# Shaping a minibinder against a bacterial cupin

Our target was a cupin from Eubacteriales: MEVKITDLKDTYVSGVKAIFPESYETVKEDYLEWTAFKLTSRLNTTEVTAGLLQGWHHTPTFKVVETHEDNEIFCFLEGTALMIFIDMDENGPVMDTAQIVRIPAGVTLEIEKGKGHFVAVAEDTTYKAIVVSPVQAAPKVMLPEIIAGI

We started from this 93-residue minibinder: SIDEDWLRALIKIYKQLRRHLRKLQQKLAAAEEAAARPGGDSEESQERRAWLRRNIEINQEDLAEQMAEIQRAARQVDASGGDAAEILQLLNQ

Folding the sequences together gives this model.
């Protein structure tokens, strides 16, 4: 199954909030610059963890997706990421909703609980992101067929 | 301590994975029971049961990997002077 890779800025992804910092005002003082993303996230727990994710380039094919019981935040720091999103129902992945989006550095995402996604592929060499998440599992779900980004 | 908090977090993740695996196993059991009835063993039912089995296998592997990570974190807690055995009791809750 093939899915066209689209730019996140031109793509609506249900259940994903995307924050492009250039769309927000920066407050400047002598000692700082502050850009409030106006992102408010509701996490169901006070137990939160964070990690540094680094992904590498490979052919953008996806065999598996993950879901979470709570929301999750990705802050993309470097490189360009190609990331799959797919709706999930009681029977598994809803294949005709599959999207693969190009995410540039500087973007912050909130992924809504239950949204299918997986580790992004670097478009060029590598990307880095800080992931902030409630302490939660990421159960894997097999795709009925491989999805290839084109 | 940081090590103790991390061990507790890994155990919480393990319990969530275990619950997810149990739900998959229940879905497969229900699908197998339905397939055992006259006319229940359709091609669609065969495909769904095969898909559930593949998902059970991949999640069993994830659960085993999570337990290995818990054991490594427990050794770090003990090495730091903590009591990993006390924290590991959370697996039984």
């Amino acid at each position: 199954m093939e899915v066209k890779i689209t730019d996140l800025k031109d793509t609506y992804v249900s259940g994903v909030k995307a924050i492009f910092p250039e769309s927000y005002e920066t407050v400047k003082e002598d000692y700082l610059e502050w850009t409030a993303f106006k992102l408010t996230s509701r996490l169901n727990t006070t137990e939160v963890t964070a990690g540094l994710l680094q992904g590498w380039h490979h052919t953008p094919t996806f065999k598996v997706v993950e879901t979470h019981e709570d929301n999750e935040i990705f802050c993309f720091l470097e490189g360009t990421a190609l990331m799959i999103f797919i709706d999930m129902d009681e029977n598994g992945p809803v294949m005709d909703t599959a999207q693969i989006v190009r995410i540039p550095a500087g973007v912050t995402l909130e992924i809504e609980k239950g949204k299918g996604h997986f580790v992004a592929v670097a478009e060029d060499t590598t990307y880095k992101a800080i992931v902030v998440s409630p302490v939660q599992a990421a159960p894997k779900v097999m795709l009925p067929e491989i999805i290839a980004g084109i | 301590s940081i090590d103790e908090d991390w061990l507790r977090a890994l155990i919480k993740i393990y319990k969530q994975l275990r619950r997810h695996l149990r739900k998959l196993q229940q879905k497969l059991a229900a699908a197998e029971e339905a397939a055992a009835r006259p006319g229940g063993d359709s091609e669609e039912s065969q495909e769904r049961r095969a898909w559930l089995r593949r998902n059970i296998e991949i999640n069993q592997e994830d659960l085993a990997e999570q337990m290995a990570e818990i054991q490594r974190a427990a050794r770090q807690v003990d090495a730091s002077g903590g009591d990993a055995a006390e924290i590991l009791q959370l697996l039984n809750q």

Everything said here about binding was judged from computed models of the complex, so structures and outcomes alike are predictions, not measurements.

## 1. R48E

We began on the binder's second helix, where R48 only grazed the target's N91. The prediction for R48E put its effect on binding down as unfavorable. The glutamate found no lasting partner. Arginine's reach or charge may have suited this spot near the target's E90, though so faint a contact explained little. The starting design remained the current lead.

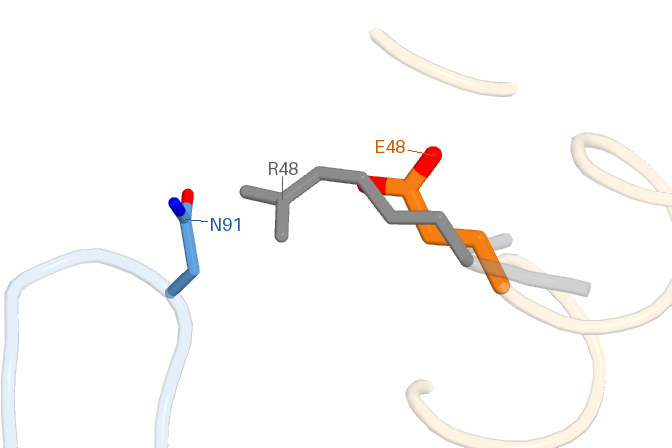
R48E is shown near the target's N91, with the old side chain in gray, the new one in orange and target residues in blue. Here and below, any dashes link polar atoms that lie close in one sampled model; the text follows the consensus of the predictions, so the two can differ.

## 2. H20F + E47K

The binder's H20, on the first helix, rested against the target's P139, while its E47, on the second, had no regular partner. If H20F + E47K were made, the models said, binding would probably improve. This mutant became the current lead.

F20 stayed on P139, K47 touched nothing consistently, and the binder's I58 let go of the target's V64. Proline rings sit well against aromatic faces, so the more hydrophobic phenylalanine was a plausible source of the gain, but the two substitutions were never tested singly.

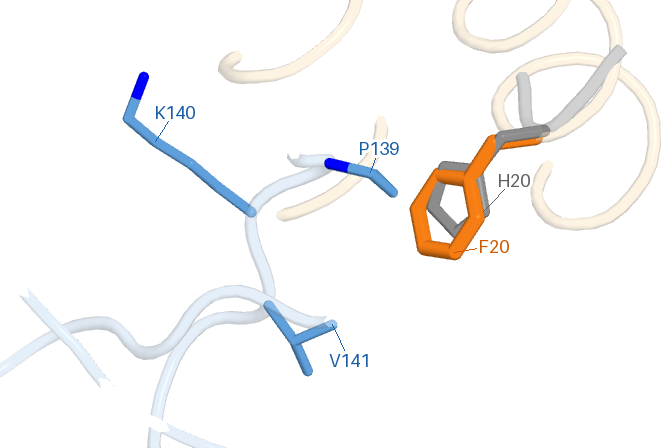
H20F is shown beside the target's P139, K140 and V141.

## 3. K12G + I13F + R48K

On the first helix, K12 formed a salt bridge with the target's E47 and leaned on its V135. I13 lay along the target's V135, Q136 and A137, and R48 brushed N91. Consider K12G + I13F + R48K, then: it tended to worsen predicted binding by a wide margin, and was dropped.

F13 and K48 touched the same residues as before, but G12 lost its hold entirely. Farther off, the binder's W51 traded the target's G92 for P144. Losing a salt bridge and putting flexible glycine into a helix could both have hurt, although neither was isolated.

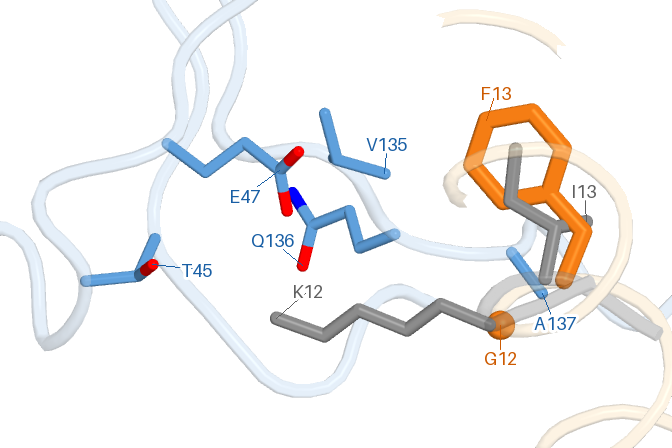
I13F and K12G are shown with the target's T45, E47, V135, Q136 and A137.

## 4. K12R + L17I + R48H

This mutant changed K12 and R48 again, along with L17, which in the current lead nestled against the target's A137 and P139. The computed effect on binding was unfavorable, so we carried none of it forward.

R12 preserved the salt bridge but left V135, I17 merely skimmed A137, and H48 had no stable contact. The binder's W51 also lost G92. Even conservative substitutions change shape, and thinner nonpolar contact may have contributed here.

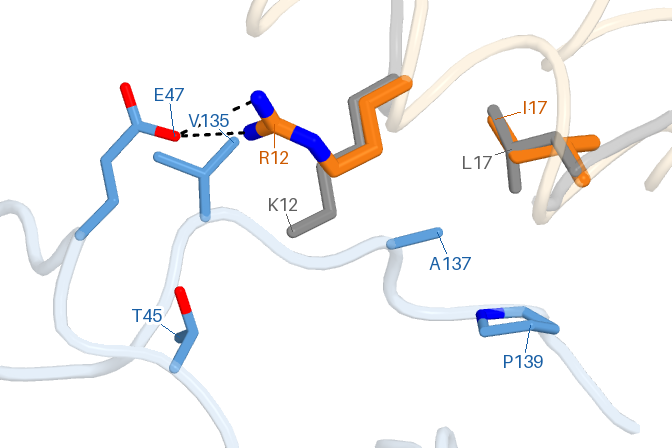
K12R and L17I are shown with the target's T45, E47, V135, A137 and P139.

## 5. A9K + F20L + I58F

On the first helix, A9 sat against the target's V135 and F20 against P139. On the second, I58 lay over the target's K140 and M142. Had these three substitutions been made, binding would probably have been severely compromised. The current lead stayed.

At first glance the new residues looked well placed: K9 added the target's E47, L20 kept P139, and F58 added V64. But the binder's K12, Q16 and N55 lost their side-chain packing against V135, Q136 and M142, respectively. Perhaps the bulkier residues at 9 and 58 nudged the helices out of position.

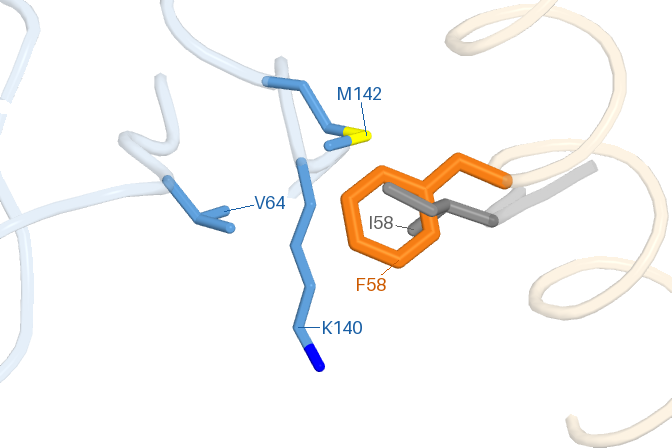
I58F is shown with the target's V64, K140 and M142.

## 6. N59E

N59, on the second helix, hydrogen-bonded to the backbone of K140, in a strand of the target. Take N59E, which tended to weaken binding in the models and was set aside.

E59 kept a hydrogen bond there and also reached P139, while the binder's R48 gained a hydrogen bond to N91. However, the binder's I58 came away from K140. A longer side chain may have reached the same backbone only at the expense of its neighbor's fit.

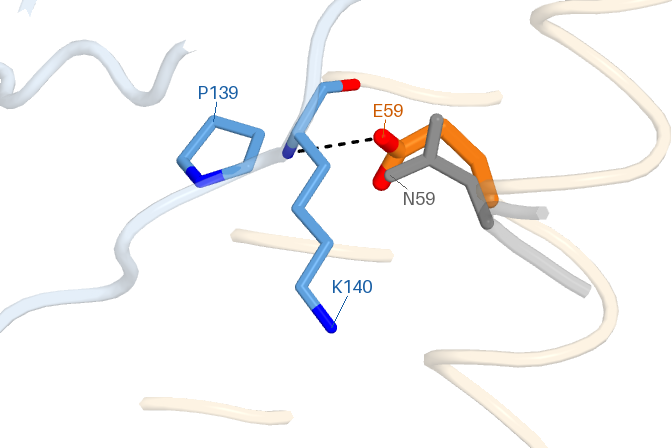
N59E is shown with the target's P139 and K140.

## 7. L17S + F20Y + K47E

Here L17 and F20 shared the target's P139, with L17 also touching A137, and the binder's K47 had no partner. The predicted effect of L17S + F20Y + K47E on binding was essentially null, and the current lead was kept.

Y20 held P139, S17 only brushed A137, and the restored glutamate stayed free. The binder's Q16 lost its packing against A137. This hinted that another aromatic ring could serve at 20 and that the binder's 17 and 47 mattered less, though opposing effects could have canceled.

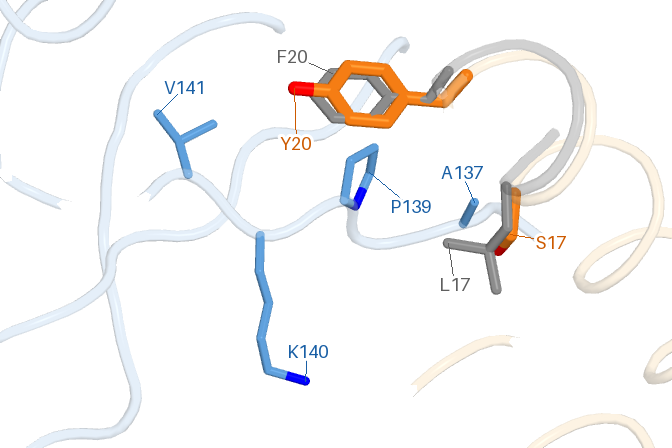
F20Y and L17S are shown with the target's A137, P139, K140 and V141.

## 8. A9I + F20Y + K27E

Besides A9 on V135 and F20 on P139, this mutant changed K27, farther along the first helix, which hydrogen-bonded to the backbone of the target's E90. With these substitutions, binding would probably have suffered, so they went no further.

I9 and Y20 kept their partners, but E27 had none. A carboxylate cannot replace lysine as a donor to a backbone carbonyl, and the target's glutamate might have repelled it too. The binder's K12, I13 and L17 also slipped off V135, Q136 and P139, respectively. Notice that both larger residues at 9 coincided with K12 leaving V135, which suggested crowding.

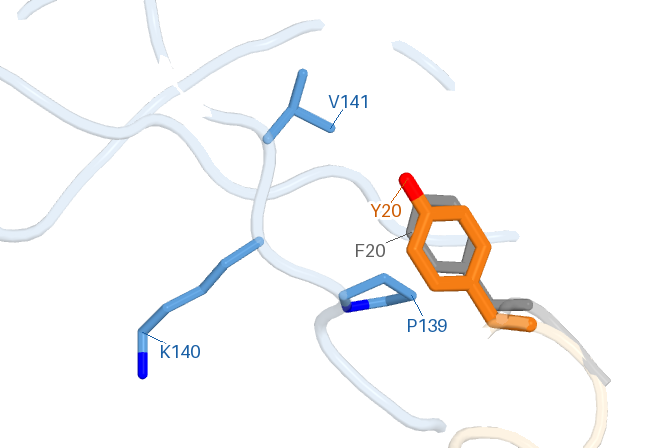
F20Y is shown beside the target's P139, K140 and V141.

## 9. N55T

N55, on the second helix, lay against the target's M142 and hydrogen-bonded to its backbone. Now consider N55T, which tended to improve predicted binding. It became the current lead.

T55 kept the backbone hydrogen bond and settled against V141. The binder's W51 gained packing with M142 and P144, while Q16 and L17 lost theirs with A137. Here the gain belonged to a single substitution. Threonine offers a hydroxyl and a methyl group on a short side chain, which likely suited a strand presenting polar backbone between greasy side chains.

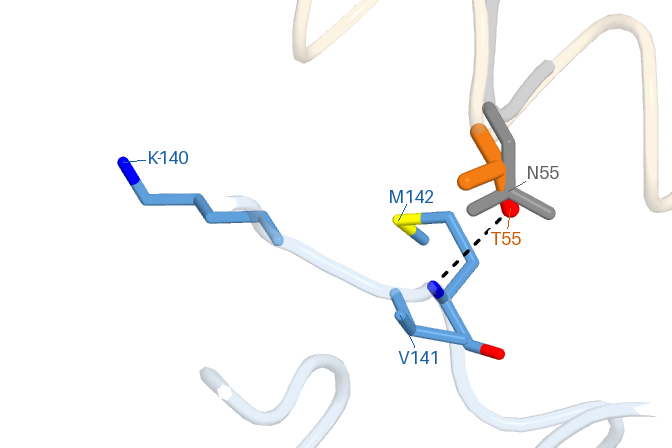
N55T is shown with the target's K140, V141 and M142.

## 10. I2R + W51L + R54E

I2, at the start of the first helix, made no regular contact. On the second helix, W51 spanned the target's G92, V141, M142 and P144 and hydrogen-bonded to the M142 backbone, while R54 grazed M142. The models rated this mutant's effect on binding as favorable, and it took over as the current lead.

L51 gave up the hydrogen bond and lay along M142, L143 and P144. E54 rested more firmly on M142, and R2 stayed clear of the target. Leucine may have fitted this nonpolar stretch better than bulky tryptophan, but the credit belonged to the three substitutions together.

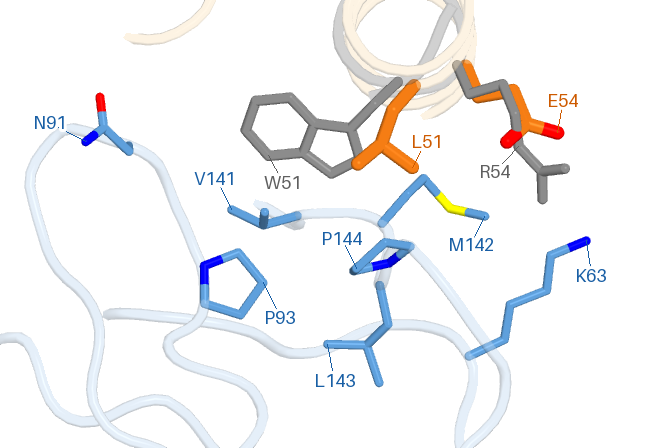
W51L and R54E are shown with target residues including V141, M142, L143 and P144.

## 11. Q16P + R19K + E54Y

On the first helix, Q16 touched the target's Q136 and hydrogen-bonded to the A137 backbone, and R19 formed a salt bridge with the target's E69. E54 rested on M142. If this mutant were made, binding would probably be compromised, so we left it behind.

Y54 stayed on M142, but P16 hardly reached A137 and K19 lost the salt bridge. The binder's I58 and D62 gained packing, while I13, K27 and L51 each lost a contact. Proline cannot donate a hydrogen bond and tends to bend helices, and lysine may have fallen short of arginine's reach.

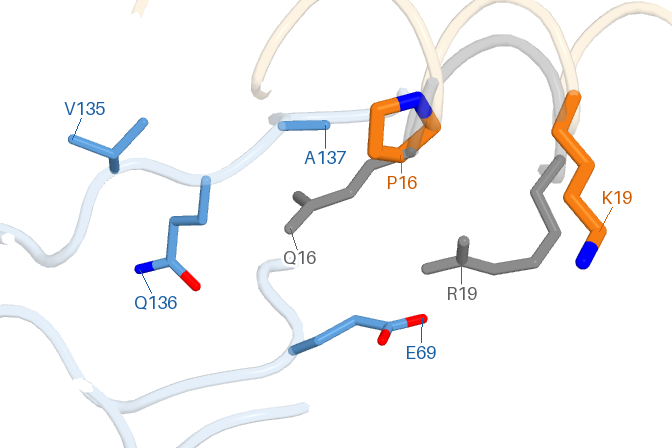
Q16P and R19K are shown with the target's E69, V135, Q136 and A137.

## 12. K12I + Q16N + E54Y

Recall that K12 paired with the target's E47, Q16 with the A137 backbone and E54 with M142. This combination tended to lower the expected binding, and the current lead held.

I12 kept V135 but could form no salt bridge. N16, one carbon shorter than glutamine, only skimmed V135 through A137, and Y54 again lay on M142. The lost polar links were the likeliest explanation, although tyrosine appeared in both of these mutants and could not be cleared.

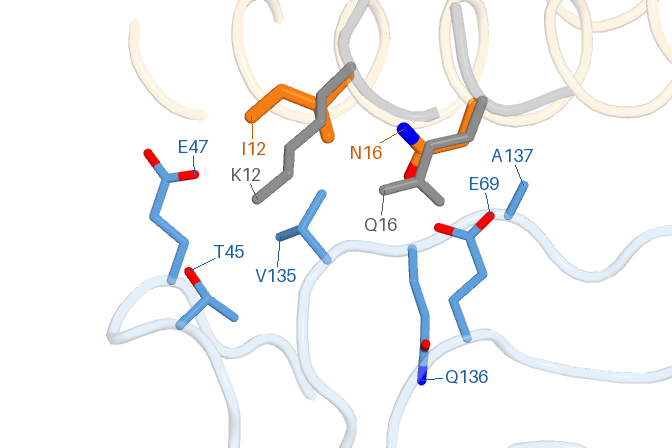
Q16N and K12I are shown with target residues including E47, V135, Q136 and A137.

## 13. L24V + R37E + E69K

The binder's L24 sat on the first helix, its R37 in the connecting loop and its E69 on the second helix, all without a lasting target contact. The computed effect of this mutant on binding was about nil, and we kept the current lead.

The new residues stayed off the target too, though R48 picked up a hydrogen bond to the N91 backbone. These positions seemed to tolerate change, even charge reversal.

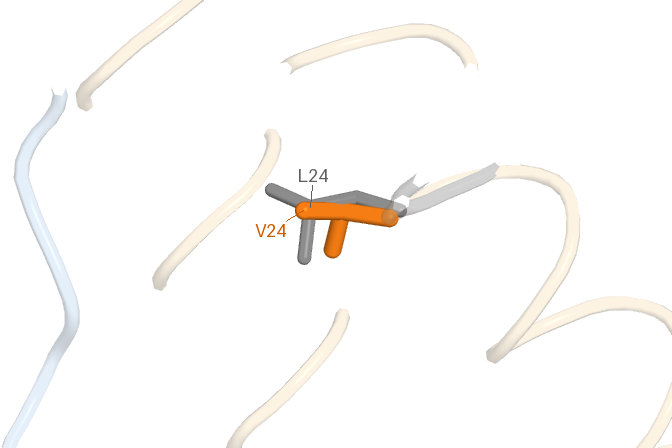
L24V is shown with no target residue close enough to be drawn.

## 14. I13F

This time I13, lying along the target's V135, Q136 and A137, was changed alone. With I13F, binding would probably have been weakened, and the substitution was not kept.

F13 retained V135 and Q136 but lost A137. Since it had touched A137 in mutant 3, that loss was probably not the whole story. More likely, a broad, rigid ring matched this loop less well than isoleucine did.

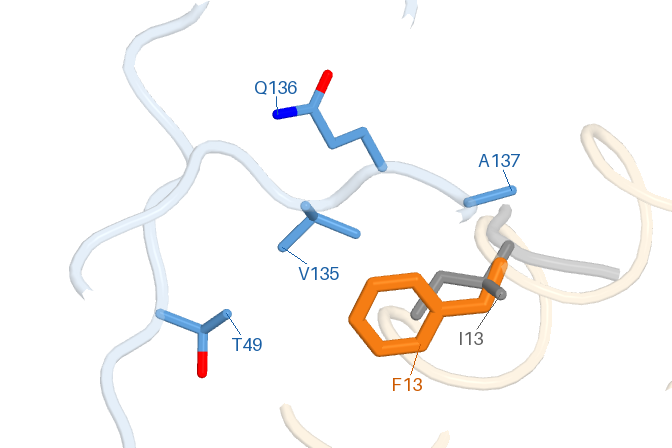
I13F is shown with the target's T49, V135, Q136 and A137.

## 15. L17V + F20W + N59Q

L17 and F20 both rested on the target's P139, and N59 held the K140 backbone. Consider this trio, which tended to worsen predicted binding sharply and was discarded.

V17 left P139 and only grazed A137, while W20 and Q59 kept their partners. Elsewhere, R19 lost its salt bridge with the target's E69, and L51 lost L143. Because even serine at 17 had appeared in a neutral mutant, the larger residues at 20 and 59 were the more natural suspects, perhaps shifting both helices.

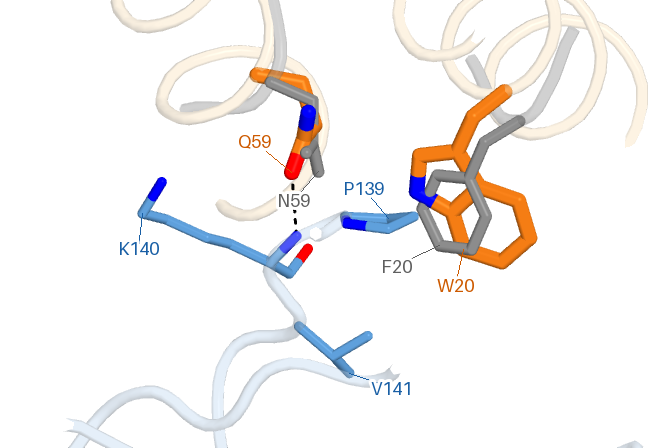
F20W and N59Q are shown with the target's P139, K140 and V141.

## 16. I13A + E54K + N59S

Here I13 covered the target's V135 through A137, E54 touched M142, and N59 hydrogen-bonded to K140. The prediction for this mutant was strongly unfavorable for binding, so the current lead stood.

A13 lost A137, S59 lost the hydrogen bond, and K54 stayed on M142. The binder's K12 also let go of the target's E47 and V135, although W6 now reached V135 and Q16 reached the target's E69. Shrinking side chains on both helices may have loosened the fit, with no single substitution isolated.

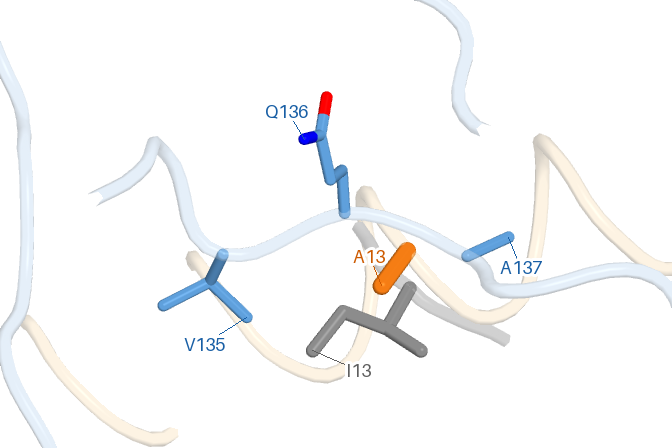
I13A is shown with the target's V135, Q136 and A137.

## The final design and what this target asked for

The best design overall was mutant 10, carrying I2R + H20F + E47K + W51L + R54E + N55T: SRDEDWLRALIKIYKQLRRFLRKLQQKLAAAEEAAARPGGDSEESQKRRALLRETIEINQEDLAEQMAEIQRAARQVDASGGDAAEILQLLNQ

It had a confidently modelled interface and was predicted to bind far better than the starting design.

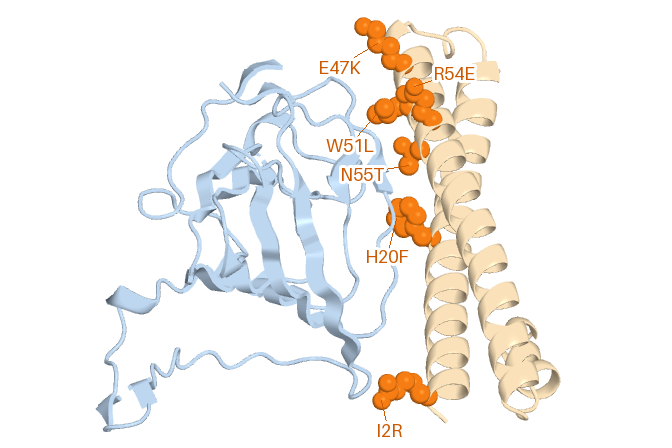
The whole final complex is shown with the target in pale blue, the binder in pale orange and the side chains that differ from the start as orange spheres.

So what did the predictions favor? Above all, a close fit along the target's V135 through P144. On the binder's first helix, that meant a small residue at 9, isoleucine at 13 and a medium-sized aromatic ring at 20, against P139. Around them, the favored designs kept K12 and R19 paired with the target's E47 and E69, and Q16 and K27 bonded to its backbone.

On the second helix, the predictions favored leucine at 51 and isoleucine at 58 for nonpolar contact, with E54 beside M142 and D62 paired with K140. Compact polar residues, T55 and N59, held the backbone of the target's strand.

The clearest things to avoid, each tested alone, were phenylalanine at 13 and glutamate at 48 or 59. Combined mutants also argued against glycine or proline in the first helix, removing its polar links, and adding bulk at 9 or 58. Extra contacts did not guarantee better predicted binding, especially when neighboring residues lost theirs.